Q: What is the target, and where is the site?

A: It is a DUF962 domain-containing protein, or possibly one domain of it. The site is a largely hydrophobic helical surface. The structures and binding outcomes discussed here are computed predictions, not measurements.

Q: The target sequence is: MNFRNRDEFWPYFISQHSKPATRKWHFAGTLASLLCLIYSVMFNWRYLFCVPVVAYGIAWYSHFFVEGNVPATFGYPVWSFLCDMKMFGLMLTGKMDEEIKRLGPQLQAY

The starting minibinder, 71 residues long, is: SPPPGSPEGKKKAKKAKKLKKLLGITAKKAGKIVKDIIENPDDEEKVKKNKKKLAKYLIILIILFIKLLQV

This is the structural model for those sequences.
């Protein structure tokens, strides 16, 4: 698949996180990594090295054992990161279901 | 997504521009704090104060970045 920009990639990204459990695992992993980042800044900068391990480890677990797919990171690491953060924000504000409904027709392509 | 030339599209573009400006200002402030920590590592009180400031700016940057991605 070839995508021209992140907005074109976004429906595909959401289609690869179709199960609510997958998205909840990603939310928990992102939250844990952000808390780790804040801790590293306040107390011990060496914990910065744990941030990507926590984030990617939890996300990869959810893809292999919950969603049953390959993480989009392997093909599109920058866009996957940006879309992960967008998804986190939508879940944090309770707007994720609204966005899935808005994307509805576009998700059927995948 | 509203068309780029529509009132809704222009409103989204104006919001994105404001968020990008705030991100830049906040990132610059965070960078100065990191520099100060690096240059004054033995001043324990100053380092402790700067780490708290840095955490505050980092939280603000995360919030602004997430908001920008949703525009």
């Amino acid at each position: 698949m070839n995508f021209r920009n992140r907005d074109e990639f976004w429906p595909y990204f959401i289609s690869q996180h179709s199960k609510p459990a997958t998205r909840k695992w990603h939310f928990a992993g992102t939250l844990a990594s952000l808390l780790c980042l804040i801790y590293s800044v306040m107390f011990n900068w060496r914990y910065l090295f744990c941030v990507p391990v926590v984030a990617y480890g939890i996300a990869w677990y959810s893809h292999f054992f919950v969603e049953g797919n390959v993480p989009a990171t392997f093909g599109y690491p920058v866009w996957s990161f940006l879309c992960d953060m967008k998804m986190f924000g939508l879940m944090l504000t309770g707007k994720m279901d609204e966005e899935i409904k808005r994307l509805g027709p576009q998700l059927q392509a995948y | 997504s509203p068309p780029p030339g529509s009132p809704e599209g222009k409103k989204k573009a104006k919001k994105a521009k404001k968020l990008k400006k705030l991100l830049g200002i906040t990132a610059k402030k965070a960078g100065k704090i990191v520099k100060d920590i690096i240059e004054n590592p033995d001043d324990e009180e100053k380092v402790k104060k700067n780490k708290k400031k840095l955490a505050k700016y980092l939280i603000i940057l995360i919030i602004l970045f997430i908001k920008l991605l949703q525009v």

How do they meet?

A: The binder's second helix lies across two target patches, one running from L34 to M42 and the other from F81 to L90. Each round is compared with the incumbent, the best design so far.

Q: The first round changes the binder's L to F at position 58. What happens?

A: L58 rests against the target's L37 and I38. Predicted affinity decreases sharply, and no reliable pose emerges. The rigid ring may be too bulky here.

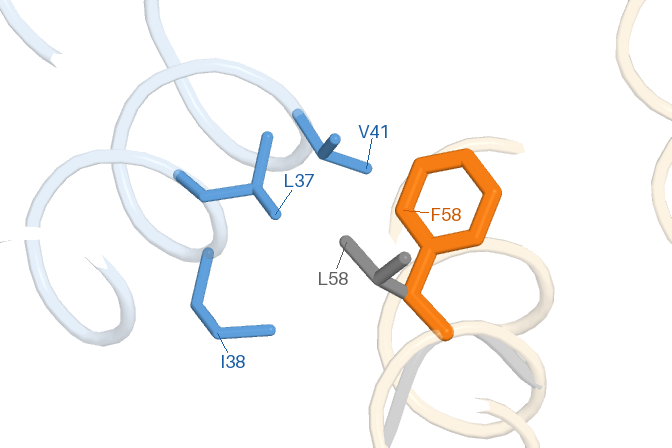
L to F at position 58, overlaid on the incumbent's pose near L37, I38 and V41, with the old side chain gray, the new one orange and the target's residues blue. In every panel, a dashed line is a polar contact in that particular model; only those that persist from model to model count as bonds in the text.

Q: What about K to R at position 51, with I to M at position 59?

A: K51 touches the target's M42, and I59 its I38. The pair is predicted to diminish binding. Both contacts persist, and R51 adds hydrogen bonds to the backbone of the target's S40, V41 and M42, so the contacts don't explain the loss.

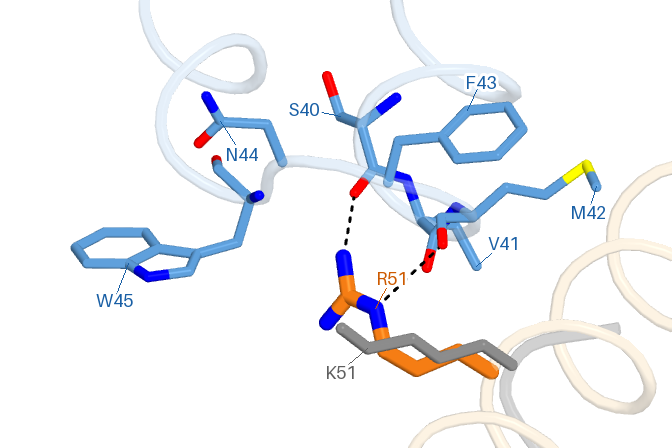
K to R at position 51, with target residues S40 through W45.

Q: And Q to H at position 70?

A: Q70 lies against the target's G89 and L90, hydrogen-bonding to the G89 backbone. The substitution is expected to hurt. H70 keeps both neighbors but bonds to the target's K86 backbone instead. A ring may suit this spot less well than flexible glutamine.

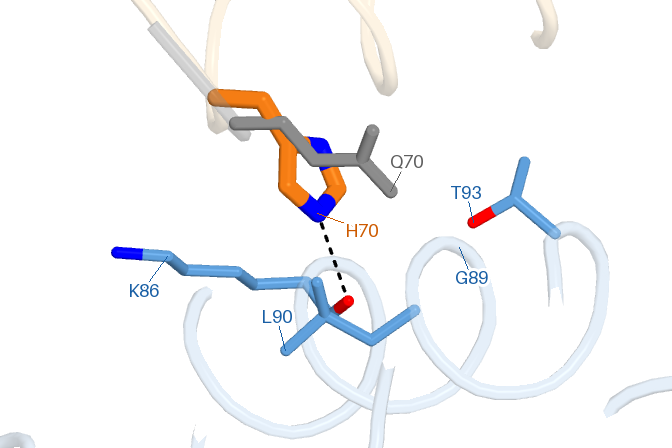
Q to H at position 70, beside the target's K86, G89, L90 and T93.

Q: Next come S to Q at position 1 and E to Q at position 39.

A: S1, in a loop, only grazes the target's R102, while E39, in the first helix, has no lasting contact. Predicted affinity is about unchanged. Q1 hydrogen-bonds to the target's D7, while the binder's Q70 loses hold of G89, so gain and loss may cancel.

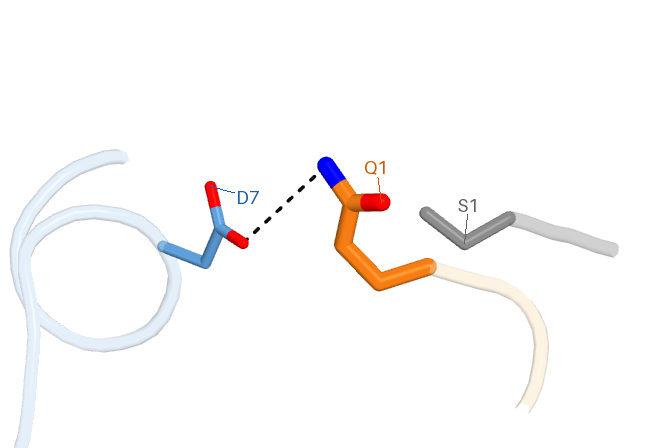
S to Q at position 1, with the target's D7.

Q: How about K to Y at position 52, with Q to Y at position 70?

A: K52 brushes the target's M42, and Q70 sits on G89 and L90. Predicted affinity decreases. Y52 still hardly reaches M42, while Y70 bonds to the target's K86 and L90 backbones. A ring at 70 may again be the trouble, though either substitution could be responsible.

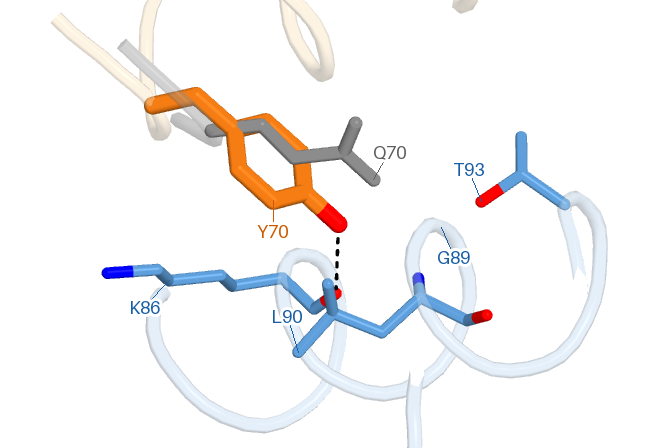
Q to Y at position 70, near the target's K86, G89, L90 and T93.

Q: What does L to Q at position 58 do?

A: It replaces the leucine on the target's L37 and I38, and is predicted to diminish binding greatly, leaving no dependable pose. A polar amide probably gains little in return for shedding water among these hydrocarbon side chains.

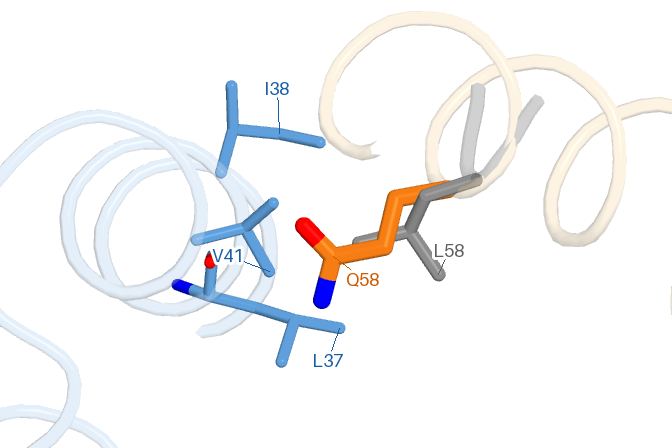
L to Q at position 58, overlaid on the incumbent's pose by the target's L37, I38 and V41.

Q: And K to I at position 52, with I to W at position 62?

A: K52 skims the target's M42, and I62 contacts its L34. Together they are expected to make little difference. I52 remains marginal, while W62 keeps L34 and reaches the target's F88. The binder's A55 gains I38, but L58 loses it, I66 loses F88, and Q70 loses its G89 bond. The large ring seems to redistribute packing more than add to it.

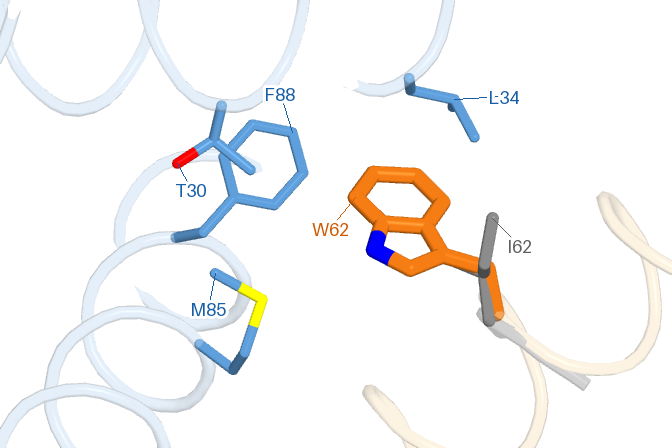
I to W at position 62, among the target's T30, L34, M85 and F88.

Q: What follows from I to M at position 66 and Q to E at position 70?

A: I66 nestles against the target's M85 and F88, and Q70 against G89 and L90. Predicted affinity decreases steeply, with no trustworthy pose. Methionine may pack less snugly, or glutamate may be repelled by backbone carbonyls; the two effects can't be separated.

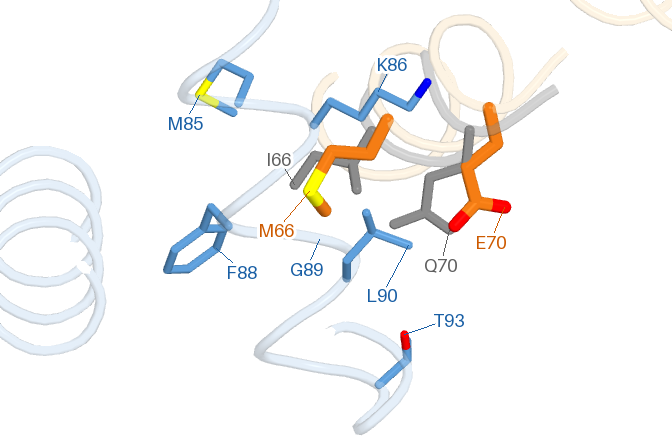
I to M at position 66 and Q to E at position 70, with the target's M85, K86, F88, G89, L90 and T93.

Q: Take I to V at position 33, with A to K at position 55.

A: I33, in the first helix, makes no consistent target contact, whereas A55 touches the target's M42. The combination is expected to hurt badly, and its placement is uncertain. A long, charged lysine crowding a hydrophobic contact is the likelier cause, though it isn't tested alone.

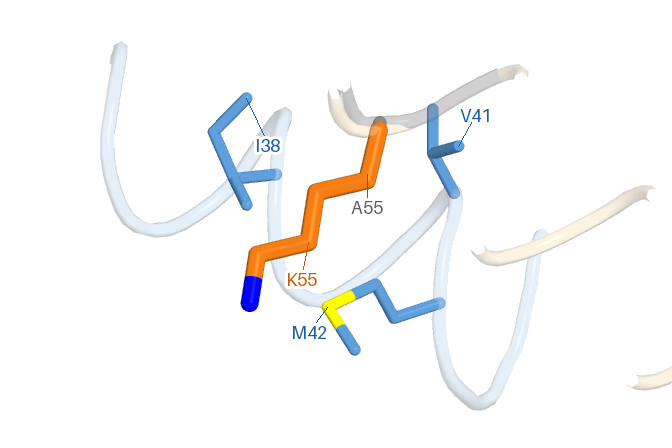
A to K at position 55, overlaid on the incumbent's pose near the target's I38, V41 and M42.

Q: What about L to Q at position 69?

A: L69 lies on the target's L82, M85 and K86. This substitution is predicted to boost binding, and the variant becomes the incumbent. Q69 keeps those contacts and hydrogen-bonds to the target's R6 through both backbone and side chain. Meanwhile the binder's Q70 shifts its bond from G89 to the K86 backbone. The position seems to be a polar edge where a link to R6 pays off.

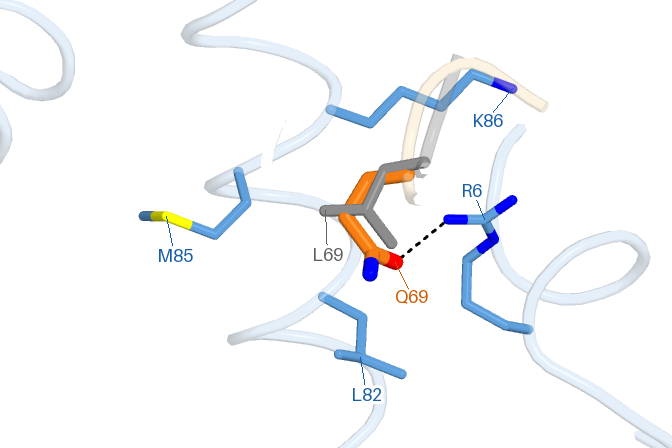
L to Q at position 69, with the target's R6, L82, M85 and K86.

Q: With Q69 in place, how does I to D at position 59 fare?

A: I59 covers the target's I38. Predicted affinity decreases drastically, and no convincing pose forms. Aspartate probably buries a charge against a hydrophobic neighbor, and it also favors helices less.

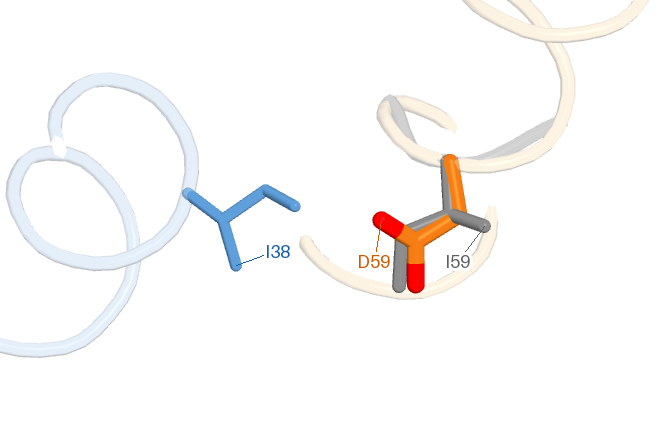
I to D at position 59, overlaid on the incumbent's pose beside the target's I38.

Q: And L to I at position 58, with Q to K at position 69?

A: L58 now touches the target's L37, I38 and V41, while Q69 bonds to R6 and rests on L82, M85 and K86. The pair is predicted to diminish binding severely, with no settled pose. Isoleucine branches closer to the backbone and may fit poorly, while lysine would bring positive charge near R6 and K86. Either could be to blame.

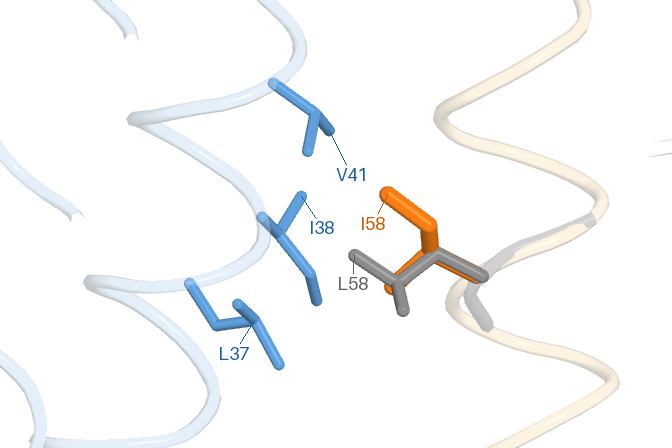
L to I at position 58, overlaid on the incumbent's pose near the target's L37, I38 and V41.

Q: What happens with I to H at position 59?

A: The isoleucine on the target's I38 is replaced, and this is expected to hurt greatly. No pose is reliable. Histidine's polar ring, like aspartate, is probably a poor partner for I38.

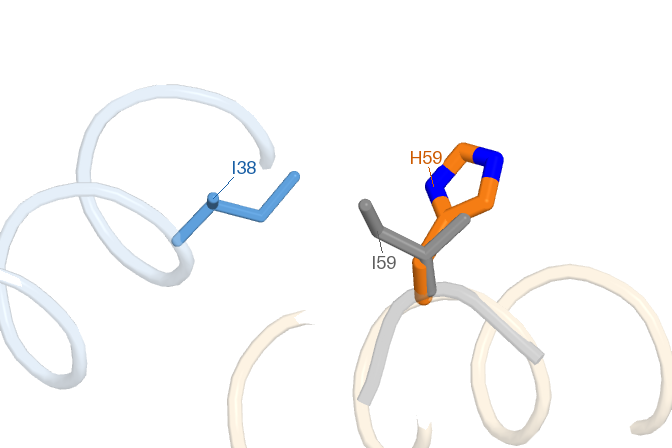
I to H at position 59, overlaid on the incumbent's pose next to the target's I38.

Q: How about K to I at position 17, with Q to L at position 69?

A: K17, in the first helix, has no regular target partner; Q69 links to the target's R6. Predicted affinity decreases. I17 stays clear of the interface. L69 still packs on L82, M85 and K86, but both R6 bonds vanish and the binder's Q70 stops packing on K86. Since this undoes the earlier gain, position 69 is the probable cause.

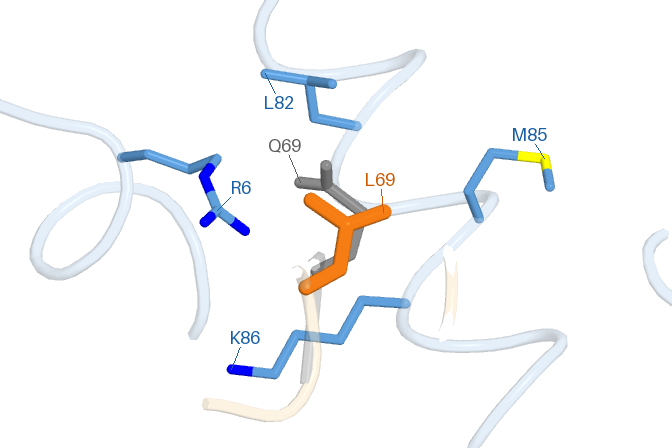
Q to L at position 69, by the target's R6, L82, M85 and K86.

Q: And K to I at position 52, with I to F at position 62?

A: K52 has only a glancing contact with the target's M42, and I62 sits on L34. Predicted affinity increases, making this the incumbent. I52 now packs on M42, and F62 spans the target's T30, L34 and F88. The binder's A55 picks up I38 as L58 releases it. Phenylalanine may bridge the two patches without displacing I66 from F88, as tryptophan seems to. That earlier round lacks Q69, however, and neither substitution is tested alone.

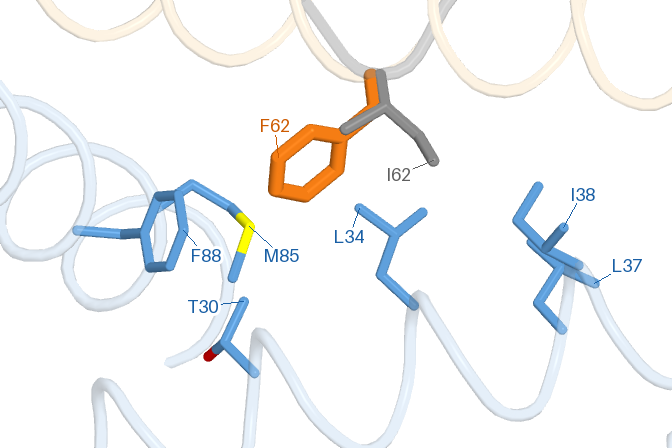
I to F at position 62, among the target's T30, L34, L37, I38, M85 and F88.

Q: What does Q to V at position 69 do?

A: Q69 bonds to the target's R6 and touches L82, M85 and K86. Predicted affinity holds roughly steady, so the incumbent stays. V69 gives up the side-chain bond and L82, but keeps M85, K86 and the backbone bond to R6. That backbone bond, absent with leucine, may matter more than the amide.

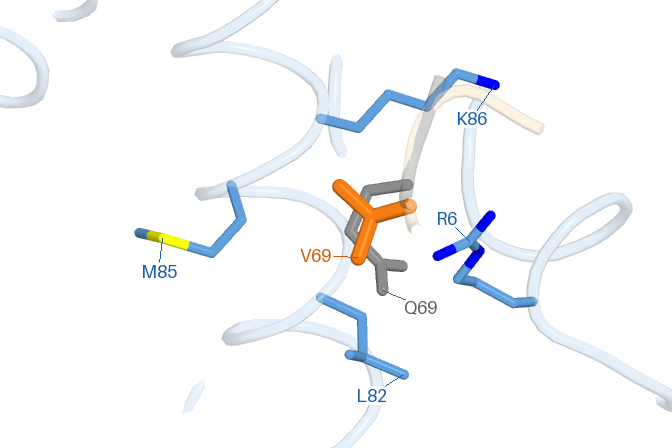
Q to V at position 69, near the target's R6, L82, M85 and K86.

Q: Which design is best overall?

A: The one carrying K to I at position 52, I to F at position 62 and L to Q at position 69. Its predicted affinity increases greatly over the start, and its interface is confidently modelled.

Its sequence is: SPPPGSPEGKKKAKKAKKLKKLLGITAKKAGKIVKDIIENPDDEEKVKKNKIKLAKYLIILFILFIKLQQV

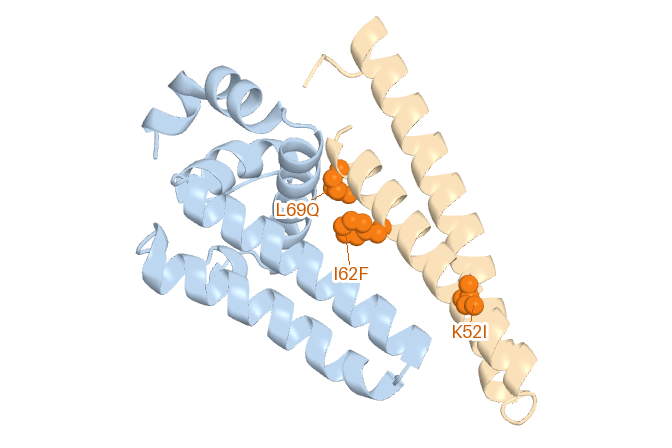
The final complex, with the target pale blue, the binder pale orange and side chains that differ from the start as orange spheres.

Q: What does this target want from a binder?

A: The predictions favor a helix with a closely fitted hydrophobic face. On the target's L37-to-M42 patch, that means leucine at binder position 58, isoleucine at 59 and probably a small residue at 55, flanked by K51, I52 and L54. Phenylalanine at 62, favored together with I52, bridges to the other patch, where the binder's F65 and I66 pack around the target's M85. At the edge, they favor glutamine or valine at 69, with a backbone bond to the target's R6, and glutamine at 70.

They disfavor polar residues at 58 and 59, an aromatic at 58 and rings at 70. Lysine at 55 or 69 and glutamate at 70 are suspect, though seen only in paired substitutions. Extra hydrogen bonds alone do not ensure better predicted binding.